# Editing an antibody Fv against a Thiocapsa sporulation domain protein

The target, a sporulation domain protein from an unclassified Thiocapsa (possibly a single domain of it): MPTSTTGKGFAVQVGSFKRAADAERLKAELALLGISSRVEVATVPGGDTYHRVRTGPYADKAAVEKVRALLKRNGKDAMTIPIK

The starting antibody Fv: VH: QVQLVQSGAEVKKPGASVKVSCKASGYTFTYYNISWVRQAPGQGIEWMGWINPKSGDTNYAQKVQGRVTMTTDRSTSTAYMDLRSLRSDDTAVYYCAREHPLLGDGPPSETSTQVWGQGTTVTVSS VL: DVVMTQSPLSLPVTLGQPASISCRSSQSLYLAGLIALLNWFQQRPGQSPRRLIYKIINRDSGVPDRFSGSGSGTDFTLKISRVEAEDVGFYYCMQDFDEPPTFGGGTKVEIK

Folding the sequences together gives this model.
């Protein structure tokens, strides 16, 4: 479990896609559930570009676990990302 | 038309089991969770659990944990709720309901329309 | 578990008059970036429940515009602007924000 050493919180990554359209679809589906998200673009070692769908920030691990449980119920295993 | 059609009424004795079916039609069965709720006579509505027909994942209400099994049969698009060790306070109308689309499955919907079965009356009496 | 408390338990109303039903949660249904999954259901006599409102304010498909939802945090309201005969029945709030989902105890709407 990642730990925020500054207390600034956590993001939850719901998906990571090579195609922007797939990320935008997930973002729209999350909005229908009432979950705000954003698409962040990242290039990984090796040069591939990914479109990451992230929610948050959330203040603490309890908030993260609530969000992750909601996502799991709806078919997604999500990753916890500490925010610096 | 999206429909959930449940099996017929059941009368059981304490200690028996009941298995209620919920046949889905008019949509892609694996794109939506099925939840089960019940309503005792003259009482409010109590959630019992849900099942993801794609993954088989389940989550059961604490009150029925250990006595309930929820399953699906994809080939017949049917969900089942099996409640064991019946007590008189299990007397209720049991409903299945289709939840909103699972994330990443199916086409986007303009609205998330929830659909309920017609209910199955289960009576537990000596 | 989150307890949902409805008031009133019984609501006799004259046809054409407004009705208002309150629902209070035992815990805040707030988290930044999440819209509270607070729903309202109608159950007409002898029928299955039917969702009227989802995410506090959104009417489900086919629900007349005389139904509206509002609220935040722990306090939520369902309003019927002008009650019609077909509105008789029980109304339930339901939170699907924290596991397990929980329903209010219900409000019986009847014509006096």

Numbering is sequential along each chain. Antibody residues are marked heavy or light, and all others belong to the target.

The site combines two helical stretches, roughly R25–L33 and A63–N74, with their neighbouring loops. CDR-H3 reaches both helices, while CDR-L1 runs along the target's G34–S36 loop and toward Y58. Acidic antibody side chains pair with target K66, K72 and R73.

All structures and binding effects here come from a computational model, not from measurement. Each step edits the template, meaning the best design so far.

## Step 1: heavy L103→Y / heavy D105→Y / light I35→L

By the model, this variant is far less likely to bind than the start. Heavy L103 originally nestles among target L26, E29, L30, L33, N74 and K76, heavy D105 grazes E29, and light I35 lies against G34. The variant cannot be placed reliably. Tyrosine may be too large for the leucine's pocket, but the three edits cannot be separated.

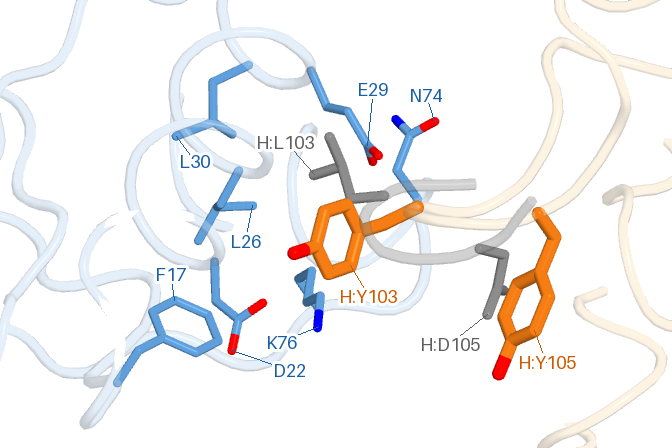
Heavy L103→Y and heavy D105→Y, with old side chains in gray, new ones in orange, and target residues including L26, E29, L30 and N74 in blue. The close-ups each come from a single predicted structure, whose polar contacts are dashed; the text follows the consensus of the predictions, so the two can differ.

## Step 2: heavy P107→E / light G33→S

The model rates this pair less likely to bind. Light S33 keeps the backbone hydrogen bond with target S36 and adds a bond to the G56 backbone, while heavy E107 loses the proline's faint contact with R25. Either edit could be responsible, and an extra hydrogen bond evidently guarantees nothing.

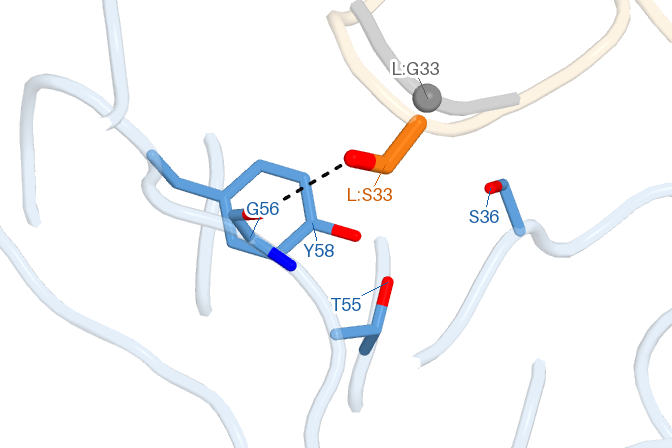
Light G33→S with target S36, T55, G56 and Y58.

## Step 3: heavy G104→A

Binding becomes less likely in the model. The glycine's backbone hydrogen-bonds to target E29, whereas the alanine loses that bond and only brushes N74, G75 and K76. The loop probably needs a backbone shape or close approach that a methyl group hinders.

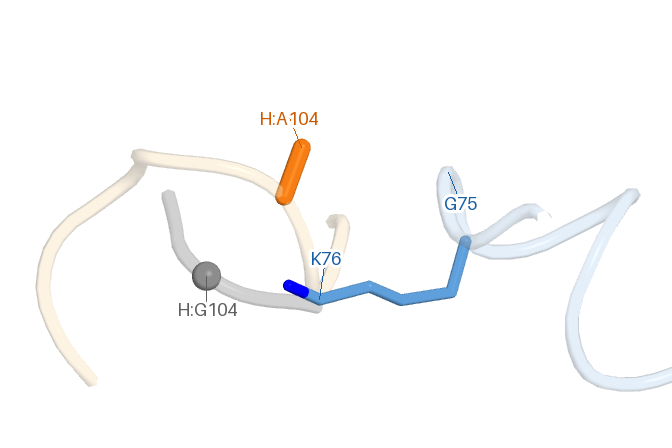
Heavy G104→A near target G75 and K76, with the old binder laid onto the new pose.

## Step 4: heavy L103→S / heavy S109→R / light L31→H

This combination is predicted to be far less likely to bind. In the template, heavy L103 fills its pocket, light L31 rests on target Y58 and A63, and heavy S109 just reaches L32. No dependable complex emerges for the variant, though making both leucines polar plausibly costs hydrophobic packing.

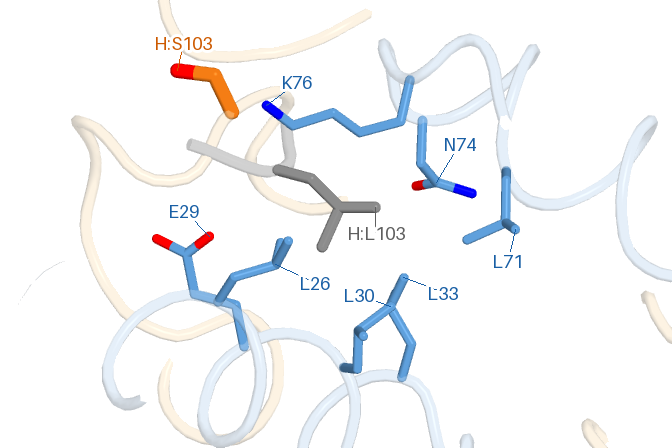
Heavy L103→S among target L26, L30, L33 and N74, with the variant laid onto the earlier design's pose.

## Step 5: heavy N33→D / light A32→S / light L34→N

The modelled chance of binding drops steeply. Beforehand, heavy N33 hydrogen-bonds to the target's R73 backbone, light A32 skims Y58, and light L34 sits against target I35 and V67. The new geometry is uncertain. Aspartate lacks asparagine's hydrogen-bond donor, and asparagine is a poor match for a greasy patch, so either could contribute.

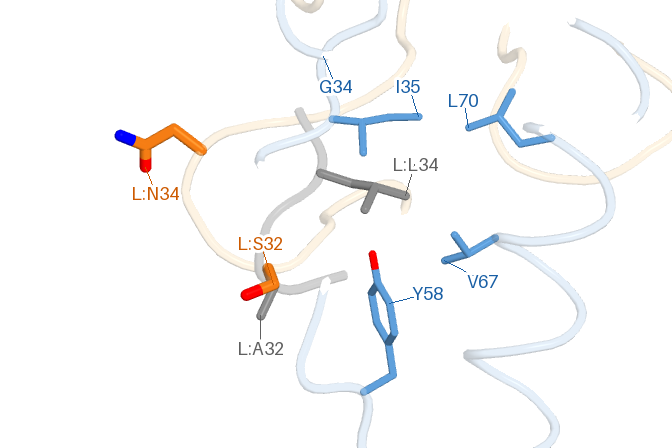
Light L34→N and light A32→S near target I35, Y58, V67 and L70, with the variant laid onto the earlier design's pose.

## Step 6: heavy H100→G

The model finds this design more likely to bind, and it becomes the template. The histidine lies against target L33 and N74 and hydrogen-bonds to N74, while glycine makes no lasting contact. Those losses do not explain the gain. Perhaps the extra room or flexibility lets CDR-H3 settle more easily.

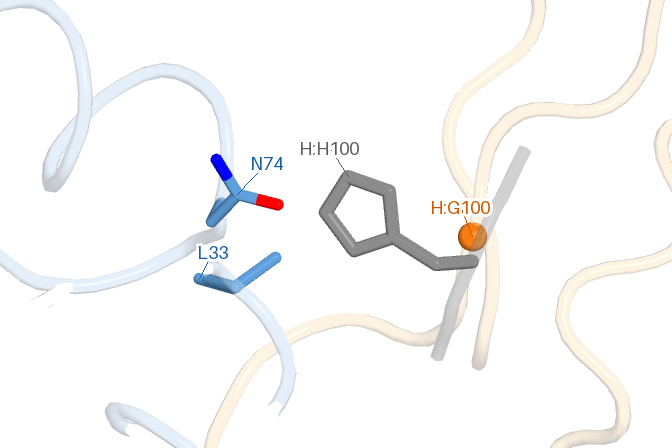
Heavy H100→G beside target L33 and N74.

## Step 7: heavy L103→I

Compared with the new template, this variant is less likely to bind, by the model. Isoleucine keeps the backbone bond with target N74 and the packing against L33, N74 and K76, but loses L26, E29 and L30. The two side chains are isomers, which suggests that the pocket selects for shape as well as hydrophobicity.

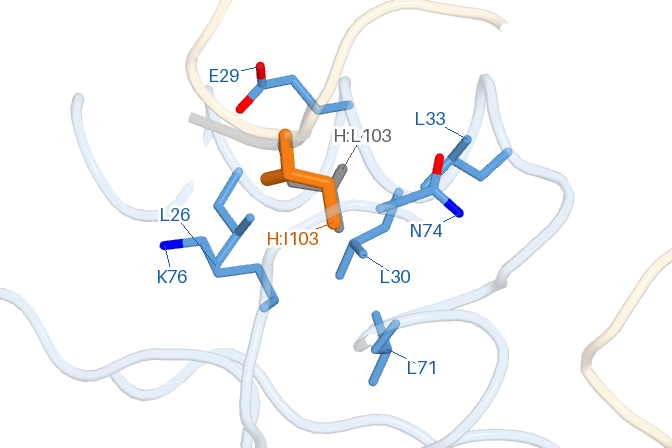
Heavy L103→I among target L26, E29, L30, L33, N74 and K76.

## Step 8: heavy L103→P

Proline makes binding far less likely in the prediction. There is no trustworthy structure to inspect, but proline lacks a backbone NH, constrains the loop and has less reach than leucine. It could therefore disrupt both the backbone bond with target N74 and the pocket packing.

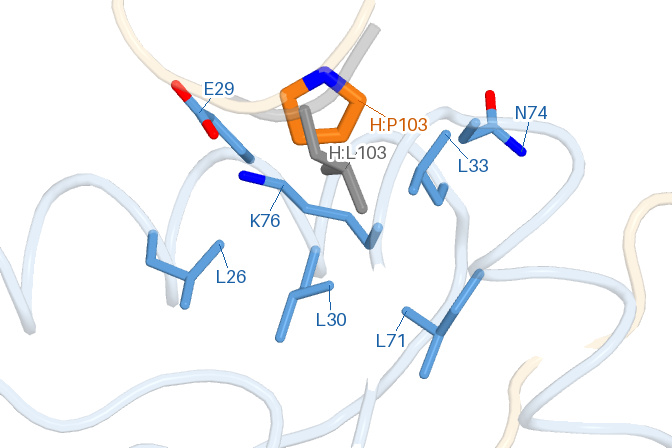
Heavy L103→P among target L26, L30, L33, L71 and N74.

## Step 9: heavy D105→A / heavy G106→R

This pair is more likely to bind according to the model, and both edits join the template. Heavy D105 has no stable contact, and the alanine only grazes target E29. Heavy R106 puts a positive charge near target R25, which the glycine merely brushes, and heavy E99 loses its salt bridge with R73. The contacts leave the improvement unexplained.

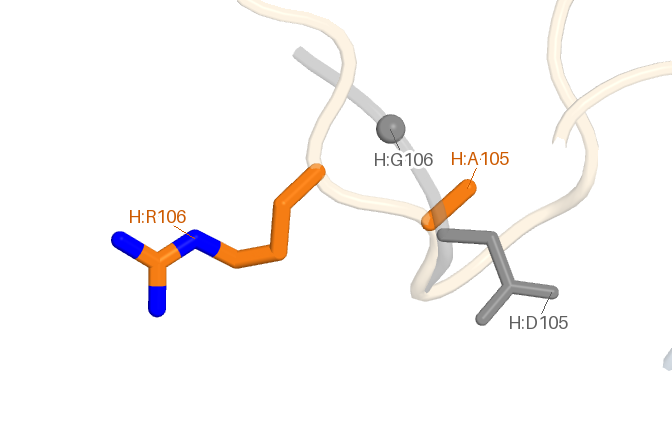
Heavy G106→R and heavy D105→A, with no target residue close enough to be drawn.

## Step 10: heavy L102→S / light L31→V / light L37→E

The model judges this variant far less likely to bind. Packing on target N74 fades to a touch with heavy S102, and light E37 loses the leucine's contact with L70. Light V31 keeps Y58 but trades A63 for K66, while heavy L103 slips off L26.

Gains elsewhere, including the restored bridge from heavy E99 to R73, do not compensate. Lost hydrophobic packing is a reasonable explanation, though no single edit is isolated.

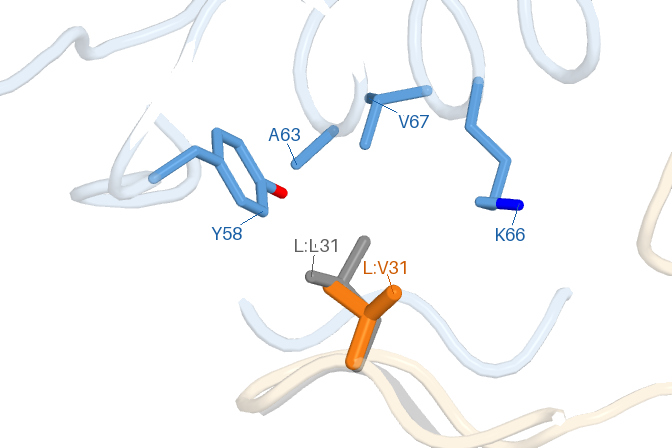
Light L31→V with target Y58, A63, K66 and V67.

## Step 11: light A32→Q

The predicted likelihood of binding is about the same, so the template stays. Alanine and glutamine both just skim target Y58, suggesting that this side chain contributes little. A new contact between light E99 and target A69 brings no clear benefit.

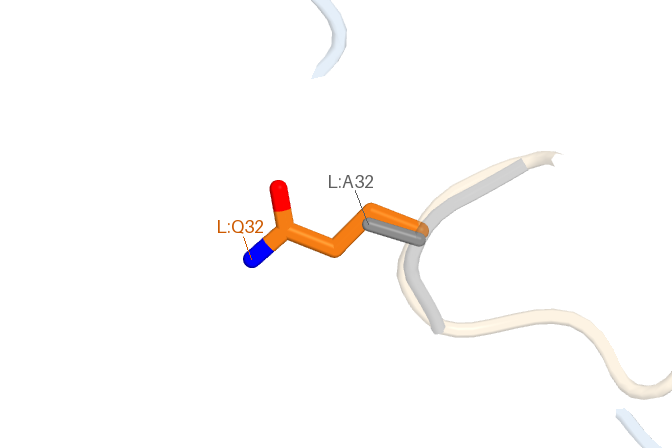
Light A32→Q, with no target residue near enough to be drawn.

## Step 12: light F97→Y

With tyrosine, the model considers binding less likely. Both rings lie against target K66, so the contacts offer no explanation. The added hydroxyl may be awkward to accommodate.

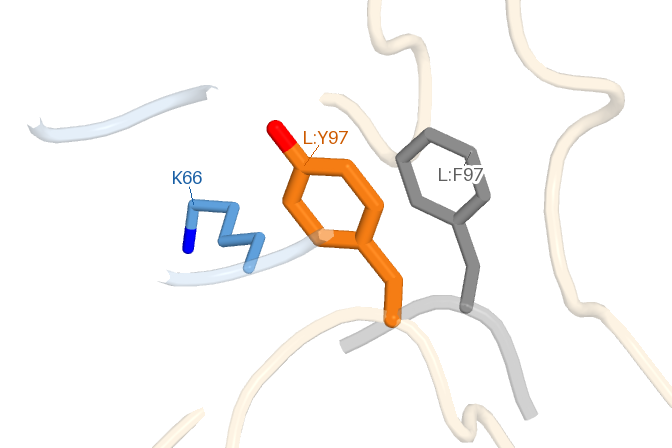
Light F97→Y beside target K66.

## Step 13: heavy P101→T / light L31→K / light L34→I

These edits leave the Fv far less likely to bind, by the model. In the template, heavy P101 grazes target N74, light L31 covers Y58 and A63, and light L34 meets target I35. The variant has no reliable placement. A lysine near target K66 could be unfavourable, but altered loop shape or packing could also matter.

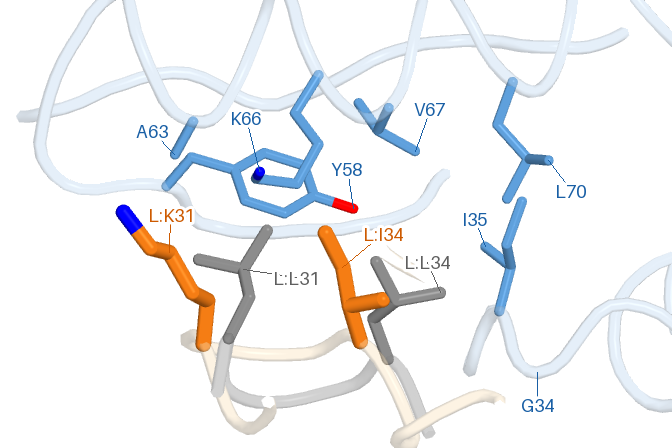
Light L31→K and light L34→I with target I35, Y58, A63, K66 and L70.

## Step 14: heavy N33→D / heavy W50→V / light L31→W

Binding is computed to be far less likely. Heavy N33 and heavy W50 normally hold target R73 through a hydrogen bond to its backbone and ring packing, and light L31 fits against Y58 and A63. Without a credible new structure, a weakened hold on R73 and crowding by light W31 remain guesses.

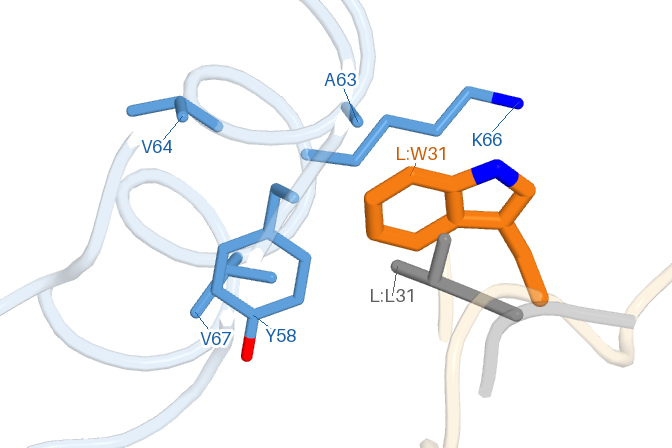
Light L31→W with target Y58, A63, V64, K66 and V67.

## Step 15: light I35→V

The model sees this variant as about equally likely to bind, and the edit is not kept. Valine preserves both the packing and the backbone hydrogen bond with target G34, so isoleucine's extra carbon seems dispensable. Heavy R106 gains a salt bridge with target D22, to no evident advantage.

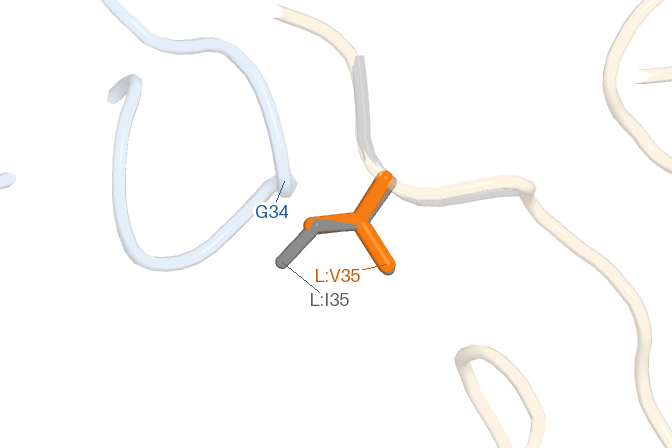
Light I35→V beside target G34.

## Step 16: heavy N33→T / light G33→F / light P101→L

By the model, this design is more likely to bind, and all three edits are kept. Light F33 retains the backbone bond with target S36 and adds packing across S36, G56, P57 and Y58. Light L101 presses against R73, which the proline only grazes, and heavy T33 preserves the hydrogen bond to the R73 backbone.

Elsewhere, light L34 gains contact with L70, and light D96 loses its salt bridge with R73. Broader packing plausibly explains the result, but the credit belongs to the combination.

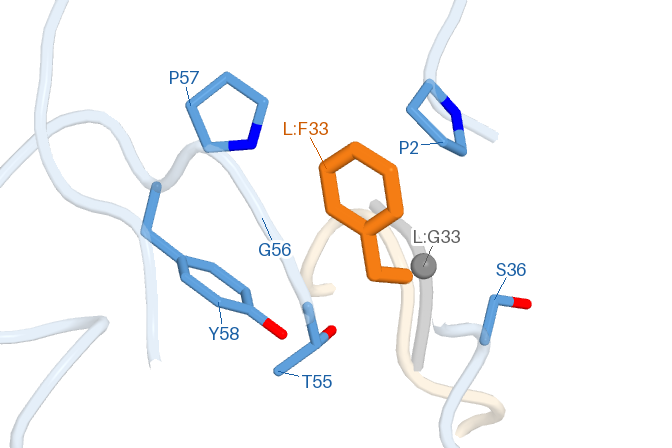
Light G33→F with target S36, G56, P57 and Y58.

## The resulting design

The best design overall comes from step 16: VH: QVQLVQSGAEVKKPGASVKVSCKASGYTFTYYTISWVRQAPGQGIEWMGWINPKSGDTNYAQKVQGRVTMTTDRSTSTAYMDLRSLRSDDTAVYYCAREGPLLGARPPSETSTQVWGQGTTVTVSS VL: DVVMTQSPLSLPVTLGQPASISCRSSQSLYLAFLIALLNWFQQRPGQSPRRLIYKIINRDSGVPDRFSGSGSGTDFTLKISRVEAEDVGFYYCMQDFDEPLTFGGGTKVEIK

It carries heavy N33→T / H100→G / D105→A / G106→R and light G33→F / P101→L. The model rates it far more likely to bind than the start and is confident about its interface.

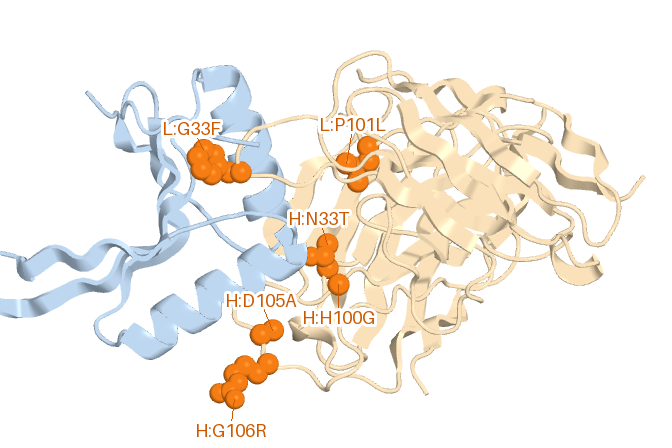
The whole final complex, with the target in pale blue, the binder in pale orange and side chains that differ from the start as orange spheres.

## What this target wants from a binder

The predictions favor leucine at heavy 103, seated among target L26, E29, L30, L33, N74 and K76, with glycine beside it at heavy 104. Single edits support both choices, as well as glycine over histidine at heavy 100. Heavy A105 and heavy R106 are favored as a pair, for unclear reasons.

In CDR-L1, the favored design bonds to the backbone of target G34 and S36 and covers the nearby surface with hydrophobic side chains. These are leucines at light 31, 34 and 37 and phenylalanine at light 33, although that evidence comes from combined edits. Light 32 tolerates glutamine, and light 35 tolerates valine.

The target's basic residues receive both charge and packing. Light D98 and light F97 meet K66, heavy D57 pairs with K72, and heavy W50, light E99 and light L101 surround R73, whose backbone bonds to heavy T33.

The predictions argue against reshaping heavy L103, enlarging heavy G104, adding a hydroxyl to light F97, or making several interface leucines polar at once.